# Mutations in a minibinder against glutathione S-transferase P 2

The target was glutathione S-transferase P 2 from Bufo bufo.

Target sequence: SGYTLTYFPLRGRAEAMRLLLGDQGVSWTDDEVQMQDWAAGIRDLKKNAVFGQIPRFQEGDFVLYQSQTILRLLARYGLSGSNEREIAINEMMNDGVEDLRLKYYKFIFWDNEANKEKFLEELATQLGYFERILTNNAGKTFVLVGDKISYADYNLLDTLFCVLDLSPTCLSGFPLLSDYVERLGKRPKLQQYLKSEGRKRRPINGNGKQ

Starting binder sequence: GENKMTVEEFVEIMEREGFDKDDQYDAIEKIENGDKEEAEKAIEQFESLKYYLAYEVNVDKEEAESAIDELKELAER

All structures and outcomes described here were computed, and none was measured experimentally.

## p.Lys61Glu

The first candidate reversed the charge of binder Lys61, in helix 4, which only grazed target Met35. Predicted binding by the p.Lys61Glu variant surpassed that of the starting design, and the mutation was kept. Glu61 hydrogen-bonded to target Trp38 and rested against Ala39. A carboxylate can accept a hydrogen bond from the indole NH, whereas lysine's amine cannot, which may explain the gain.

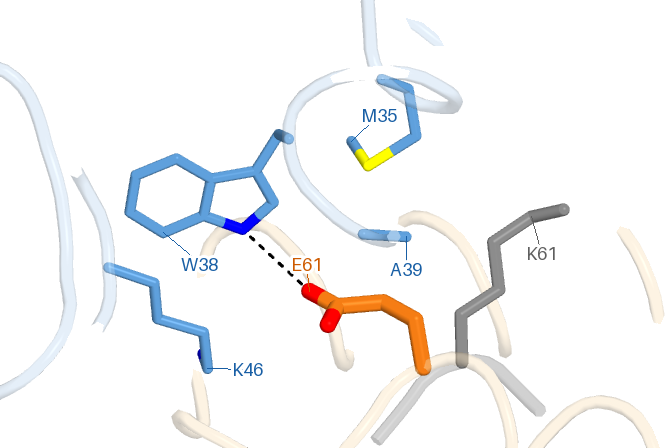
The p.Lys61Glu site, with the old side chain gray, the new one orange, and target Met35, Trp38, Ala39 and Lys46 blue. Dashes in these pictures mark polar contacts in a single prediction; the discussion ignores those that don't recur across predictions.

## p.Asn58Ser

Binder Asn58, in the loop after helix 3, lay against target Gly52 and hydrogen-bonded to Lys46 and the Phe51 backbone. Given p.Asn58Ser, binding was expected to be diminished, though with some doubt, and asparagine was retained. Ser58 touched target Trp38 and Gln53 and bonded through its backbone to Trp38 and Lys46, perhaps an incomplete replacement for the amide's bonds in this setting.

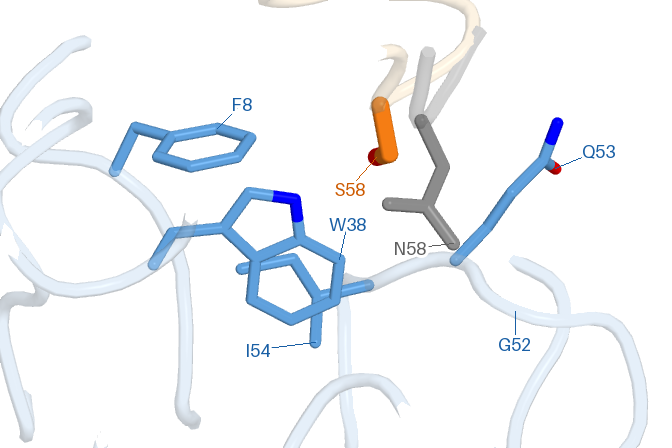
The p.Asn58Ser site, old binder overlaid on the new pose, near target Trp38, Gly52 and Gln53.

## p.Val7Ile

Binder Val7, in helix 1, had no persistent contact with the target. When p.Val7Ile was modeled, it appeared to leave binding unaffected, and it was not adopted. Ile7 also stayed clear of the target, so its extra methyl group presumably had little to offer.

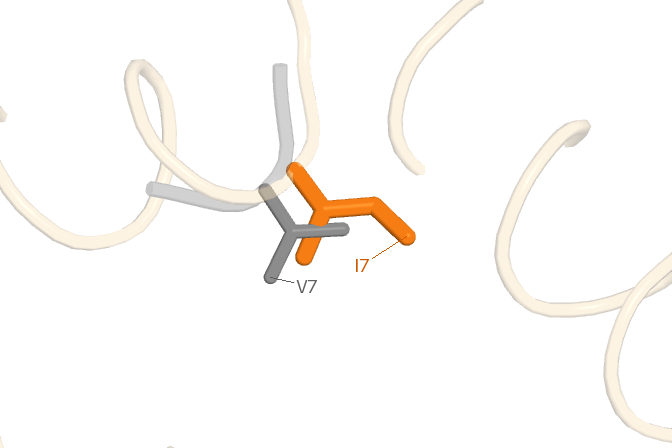
The p.Val7Ile site, with no target residue near enough to draw.

## p.Leu49Ile

Binder Leu49, in helix 3, leaned on target Trp110. With p.Leu49Ile, the complex was predicted to form less readily, so leucine stayed. Ile49 still met Trp110 and added a main-chain hydrogen bond with target Phe109, but binder Phe19 lost its contact with Phe109. Branching next to the backbone may have disturbed the fit around these aromatic rings.

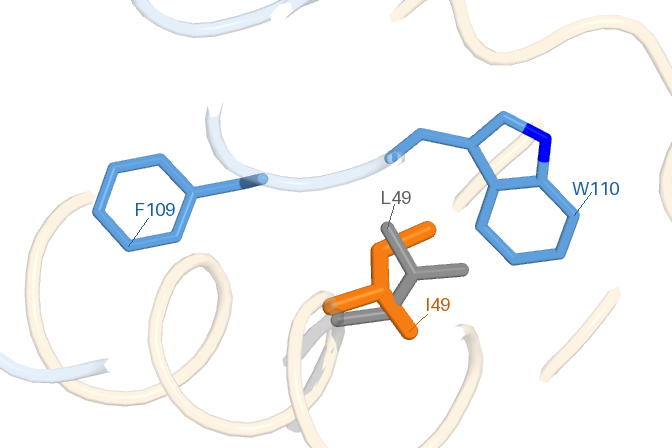
The p.Leu49Ile site beside target Phe109 and Trp110.

## p.Phe19Asp, p.Asp23Ile, p.Ser48Met and p.Asn58His

Binder Phe19, in a loop, covered target Lys106, Phe109 and Trp110, while binder Asp23, in helix 2, skimmed Trp110. Binder Ser48, in helix 3, hydrogen-bonded to target Asn207 and the Phe109 backbone, and binder Asn58 to target Lys46. The variant with all four mutations showed greatly reduced predicted binding and was discarded. It could not be placed reliably on the target. Putting a charge against an aromatic patch was plausibly costly, but no mutation was isolated.

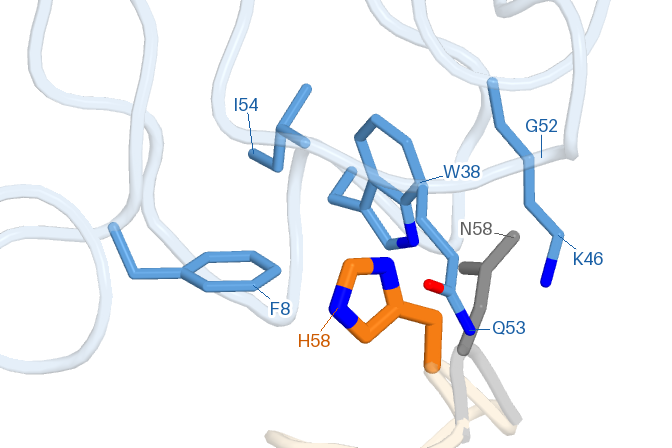
The p.Asn58His site, old binder overlaid on the new pose, near target Trp38, Lys46 and Gln53.

## p.Glu56Asn

Binder Glu56, in helix 3, formed a salt bridge with target Arg13 and lay along Tyr105. The p.Glu56Asn mutation weakened predicted affinity and was set aside. Asn56 hydrogen-bonded to Arg13 without pairing its charge, and neighboring binder Tyr55 lost contact with target Phe8 and Gln53. These losses probably went uncompensated in this design.

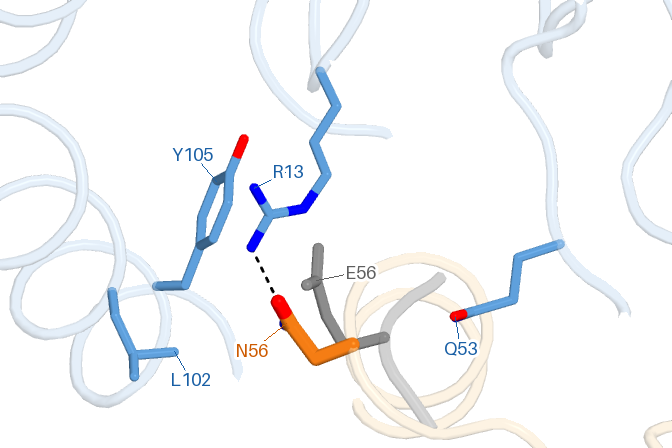
The p.Glu56Asn site with target Arg13, Gln53, Leu102 and Tyr105.

## p.Asp23Glu, p.Tyr51Ser and p.Asn58Ser

Binder Tyr51, in helix 3, spanned target Met35 and Asn207, while binder Asp23 grazed target Trp110 and binder Asn58 bonded to target Lys46. Computed binding by the triple variant trailed that of the best design so far, which remained in place. Glu23 hydrogen-bonded to target Trp110 and Asn115, Ser51 touched only Asn207, and Ser58 bonded to target Lys46 and the Gly52 backbone. Binder Tyr55 withdrew from target Gln53 and Phe109, possibly offsetting the new bonds.

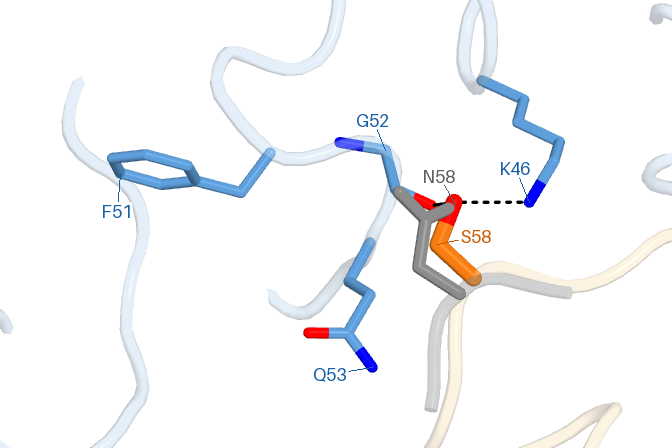
The p.Asn58Ser site with target Lys46, Phe51, Gly52 and Gln53.

## p.Asp23Asn, p.Ala54Lys, p.Val59Gln and p.Glu61Ile

Binder Ala54, in helix 3, sat against target Met35, and binder Glu61 bonded to target Trp38. The binder's Asp23 and loop residue Val59 made only glancing contacts. Given these four mutations, binding was expected to be much diminished, and none was kept. Gln59 reached target Phe8, Trp38, Gln53 and Ile54, but Asn23 and Lys54 scarcely met the target and Ile61 disengaged. Losing the carboxylate's bond and placing a charge beside nonpolar Met35 may both have contributed.

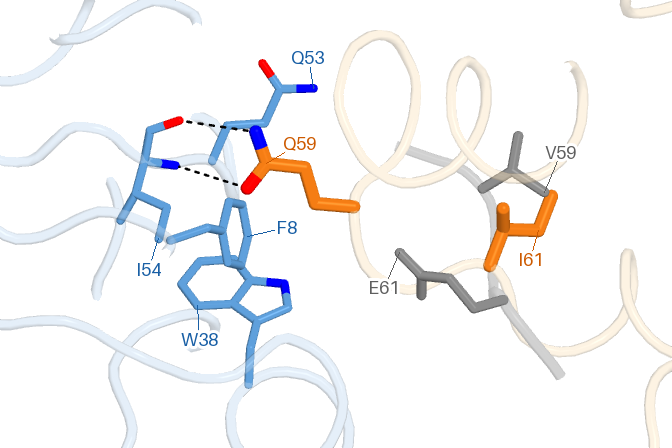
The p.Val59Gln and p.Glu61Ile sites, old binder overlaid on the new pose, near target Phe8, Trp38, Gln53 and Ile54.

## p.Asp23Met, p.Glu56Leu, p.Val57Thr and p.Asn58Ile

Binder Glu56 and Asn58 held target Arg13 and Lys46, respectively, while binder Asp23 and Val57, the latter ending helix 3, were peripheral. Modeled together, the mutations appeared to impair binding severely and were rejected. Met23 met target Trp110 and the Thr57 backbone bonded to target Gln53, but Leu56 lay against Arg13 with no salt bridge and Ile58 hardly reached the target. Nonpolar side chains probably suited this charged region poorly.

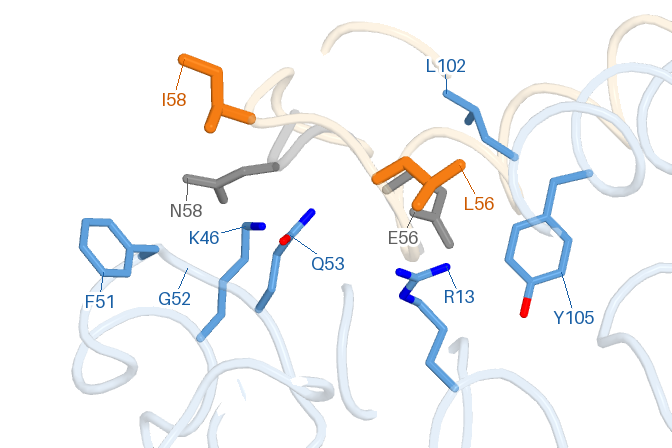
The p.Glu56Leu and p.Asn58Ile sites with target Arg13, Lys46, Phe51 and Tyr105.

## p.Gln45Ala

Binder Gln45, in helix 3, flanked target Trp110 and hydrogen-bonded to the Asp111 backbone. After p.Gln45Ala, the complex was expected to form less readily, and glutamine was retained. Ala45 still touched Trp110, but its methyl group could not supply the hydrogen bond. That loss, with reduced binder packing on target Phe109 and Trp110, was the likely cause.

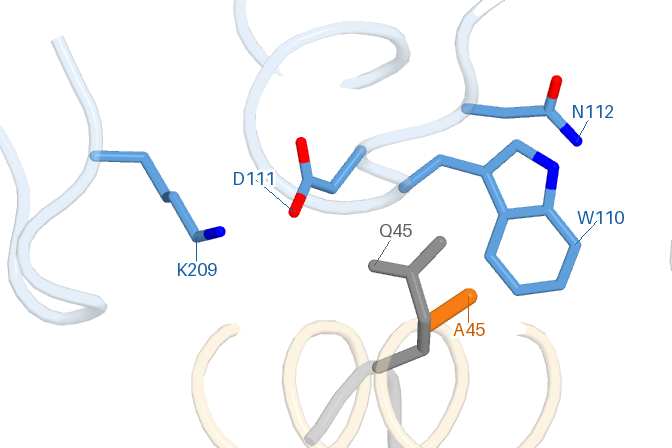
The p.Gln45Ala site with target Trp110, Asp111, Asn112 and Lys209.

## p.Asp23Val, p.Gln24Val, p.Phe46Leu and p.Asn58His

Binder Gln24 in helix 2, Phe46 in helix 3 and, more loosely, Asp23 surrounded target Trp110, while binder Asn58 bonded to target Lys46. This candidate showed sharply reduced binding in the prediction and was dropped. No dependable bound arrangement emerged, so contacts could not explain the result. Smaller side chains may have left Trp110 poorly enclosed, although His58 could also have been responsible.

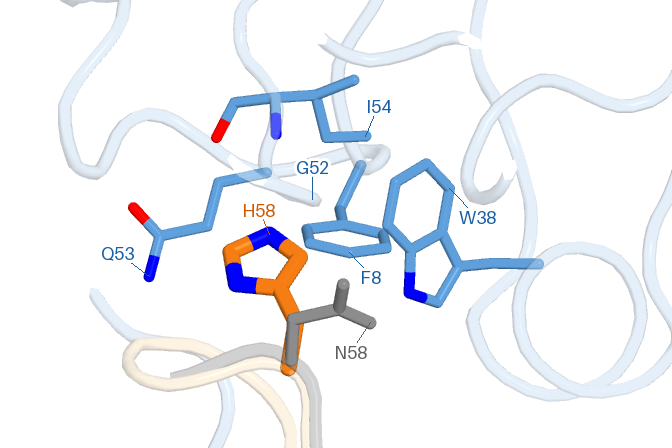
The p.Asn58His site, old binder overlaid on the new pose, near target Phe8, Trp38 and Gln53.

## p.Gln24Met, p.Tyr51Ser and p.Ala54Met

Binder Gln24 adjoined target Trp110, and binder Tyr51 and Ala54 shared target Met35, with the tyrosine also reaching Asn207. Together, the mutations improved predicted affinity, and all three were carried forward. Binder Met24, Ser51 and Met54 contacted target Trp110, Asn207 and Met35, respectively. Flexible, nonpolar methionines may have fitted those hydrophobic partners more closely, but the individual contributions were not separable.

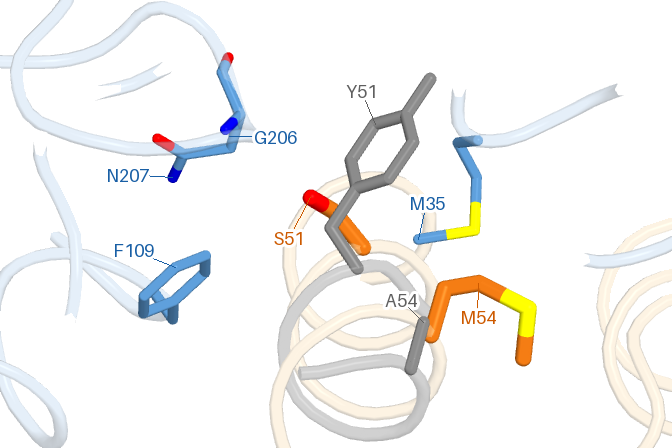
The p.Tyr51Ser and p.Ala54Met sites with target Met35, Phe109, Gly206 and Asn207.

## p.Phe19Glu, p.Ser48Tyr and p.Tyr55Leu

Binder Tyr55, in helix 3, nestled among target Phe8, Leu10, Met35 and Gly206, while binder Phe19 and Ser48 both engaged target Phe109. Predicted binding by this candidate fell far behind that of the best design so far, and it was abandoned. Its position on the target was uncertain. Removing two well-packed rings and crowding a small residue's site were both plausible causes.

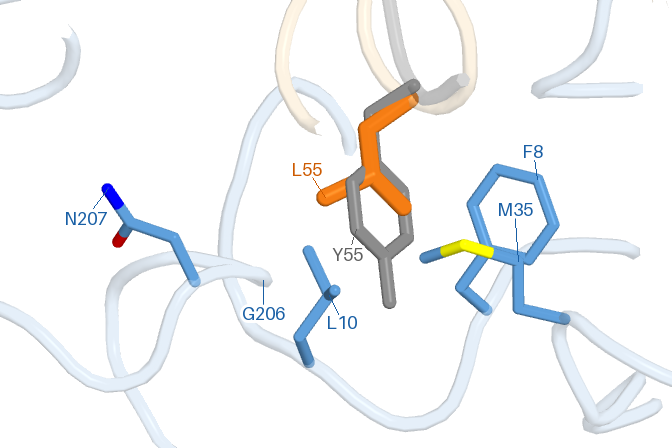
The p.Tyr55Leu site with target Phe8, Leu10, Met35 and Gly206.

## p.Asp23Glu, p.Glu44Asp, p.Glu56Asn and p.Asn58Ser

Binder Asp23 now rested on target Trp110, and binder Glu44, in helix 3, had no lasting partner. Binder Glu56 and Asn58 still held target Arg13 and Lys46. Given the four mutations, binding was expected to be improved, and this candidate became the best design so far.

Glu23 hydrogen-bonded to Trp110, Asp44 remained free, and Asn56 only brushed Arg13, which paired with binder Glu17 instead. Ser58 settled against target Phe8, Trp38 and Gln53, bonding to Trp38 and the Ile54 backbone. The substitute salt bridge and reseated loop may explain why p.Glu56Asn and p.Asn58Ser, unhelpful singly in an earlier design, were accommodated here.

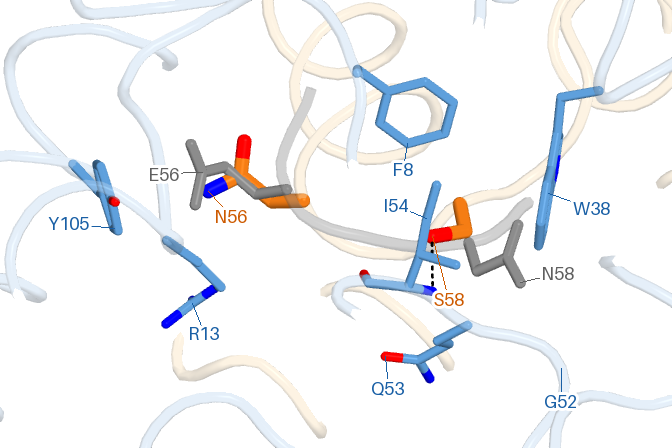
The p.Asn58Ser and p.Glu56Asn sites, old binder overlaid on the new pose, near target Phe8, Arg13, Trp38 and Ile54.

## p.Ser58Thr

Binder Ser58 was tucked against target Phe8, Trp38 and Gln53. When modeled, p.Ser58Thr appeared to impair binding greatly, so serine stayed. Thr58 instead touched target Gly52 and bonded to its backbone, and the salt bridge between binder Glu17 and target Arg13 disappeared. The added methyl group probably prevented the loop from sitting as it had with serine.

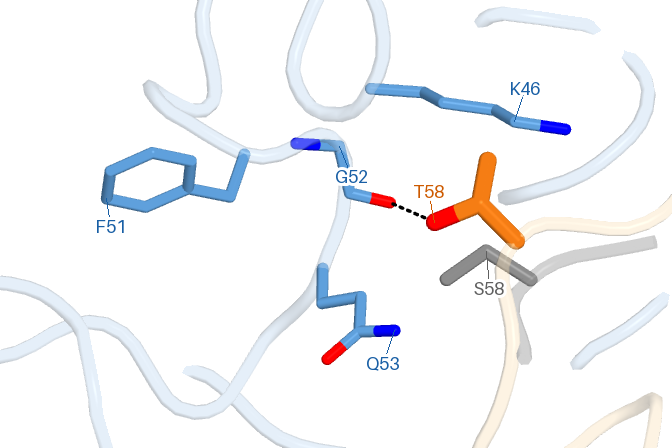
The p.Ser58Thr site, old binder overlaid on the new pose, near target Lys46, Phe51, Gly52 and Gln53.

## p.Glu23His, p.Ser48Val and p.Asn56Asp

Binder Glu23 bonded to target Trp110, binder Ser48 bonded to target Phe109 and Asn207, and binder Asn56 lay loosely by target Arg13. With these mutations, the complex was predicted to form about as readily, and they were not adopted. Asp56 made a salt bridge with Arg13, whereas His23 retained little contact and Val48 kept only its packing on Phe109. Gains and losses may have canceled.

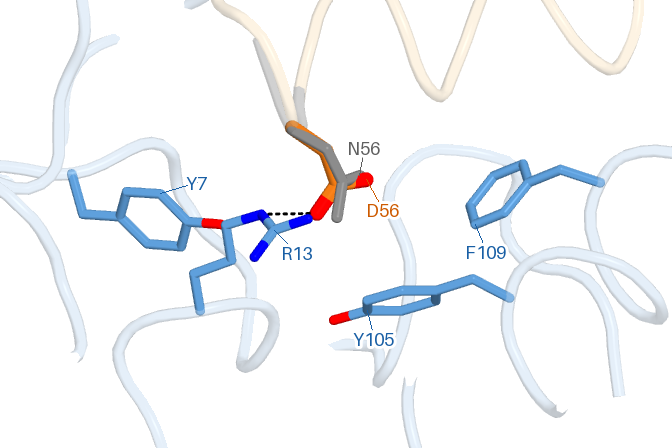
The p.Asn56Asp site with target Tyr7, Arg13, Tyr105 and Phe109.

## p.Met14Ala

Binder Met14, in helix 1, made no sustained contact with the target. The p.Met14Ala variant showed slightly improved predicted binding and was carried forward. Ala14 was likewise outside the interface. Elsewhere, binder Glu61 gained contact with target Met35 and binder Leu49 left target Phe109, shifts that did not clearly explain the gain.

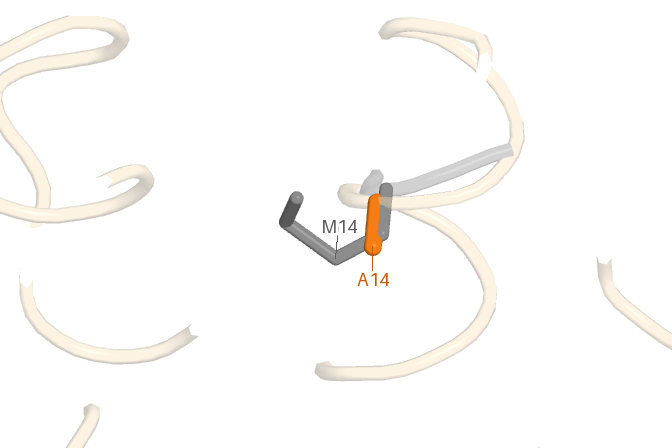
The p.Met14Ala site, with no target residue close enough to show.

## p.Glu2Gly, p.Asn56His and p.Glu70Arg

Binder Glu2, near the amino terminus, and Glu70, in helix 4, lay outside the interface, while binder Asn56 now hydrogen-bonded to target Arg13. The mutations left predicted affinity essentially as it was and were not kept. Gly2 and Arg70 found no partner. His56 preserved the Arg13 bond and added packing on target Tyr105 and Phe109, suggesting room for a larger polar residue without evident benefit.

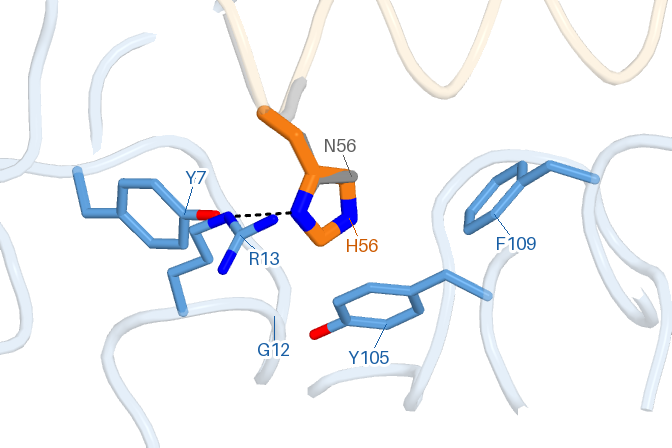
The p.Asn56His site with target Tyr7, Arg13, Tyr105 and Phe109.

## p.Glu61Leu

Binder Glu61 at this stage rested on target Met35. Computed binding by the p.Glu61Leu variant trailed that of the best design so far, and glutamate was retained. Leu61 touched target Ala39 instead, while binder Gly18 and Phe19 lost contacts with target Lys106 and Tyr105, respectively. Because the earlier bond to target Trp38 was already absent, the preference for glutamate may have reflected its charge or polarity more generally.

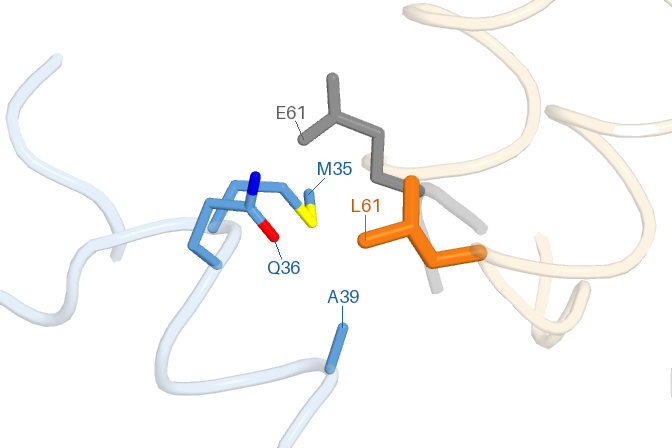
The p.Glu61Leu site with target Met35, Gln36 and Ala39.

## The resulting design and the target's preferences

The best design overall was the p.Met14Ala candidate, which also carried p.Asp23Glu, p.Gln24Met, p.Glu44Asp, p.Tyr51Ser, p.Ala54Met, p.Glu56Asn, p.Asn58Ser and p.Lys61Glu. Its interface was modeled with confidence, and its predicted binding was far better than that of the starting design.

Final binder sequence: GENKMTVEEFVEIAEREGFDKDEMYDAIEKIENGDKEEAEKAIDQFESLKSYLMYNVSVDEEEAESAIDELKELAER

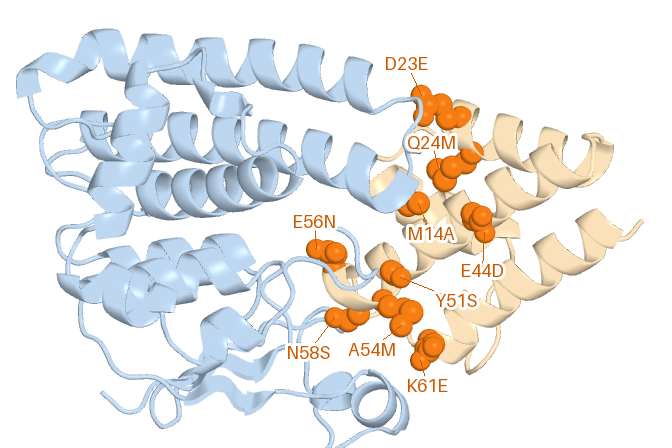
The whole final complex, with the target pale blue, the binder pale orange, and side chains that differ from the start as orange spheres.

The predictions favored a largely hydrophobic cradle for target Phe109 and Trp110, built from binder Phe19, Met24, Ala27, Phe46 and Leu49 and edged by hydrogen bonds from Glu23 and Gln45. Single mutations supported leucine over isoleucine at position 49 and glutamine over alanine at 45. At a second patch, binder Met54 and aromatic Tyr55 together covered target Phe8, Leu10 and Met35, although both positions were varied only in combinations.

Among the binder's polar positions, the predictions favored glutamate at 61 and, alongside the other retained mutations, a small serine at 58 beside target Trp38. At 56 they favored a side chain able to hydrogen-bond or pair with target Arg13, with the choice depending on the rest of the design. They disfavored threonine at 58 and leucine or lysine at 61. Less specifically, they disfavored combinations that made position 19 acidic, replaced the rings at 46 or 55, or put nonpolar residues at 56 and 58.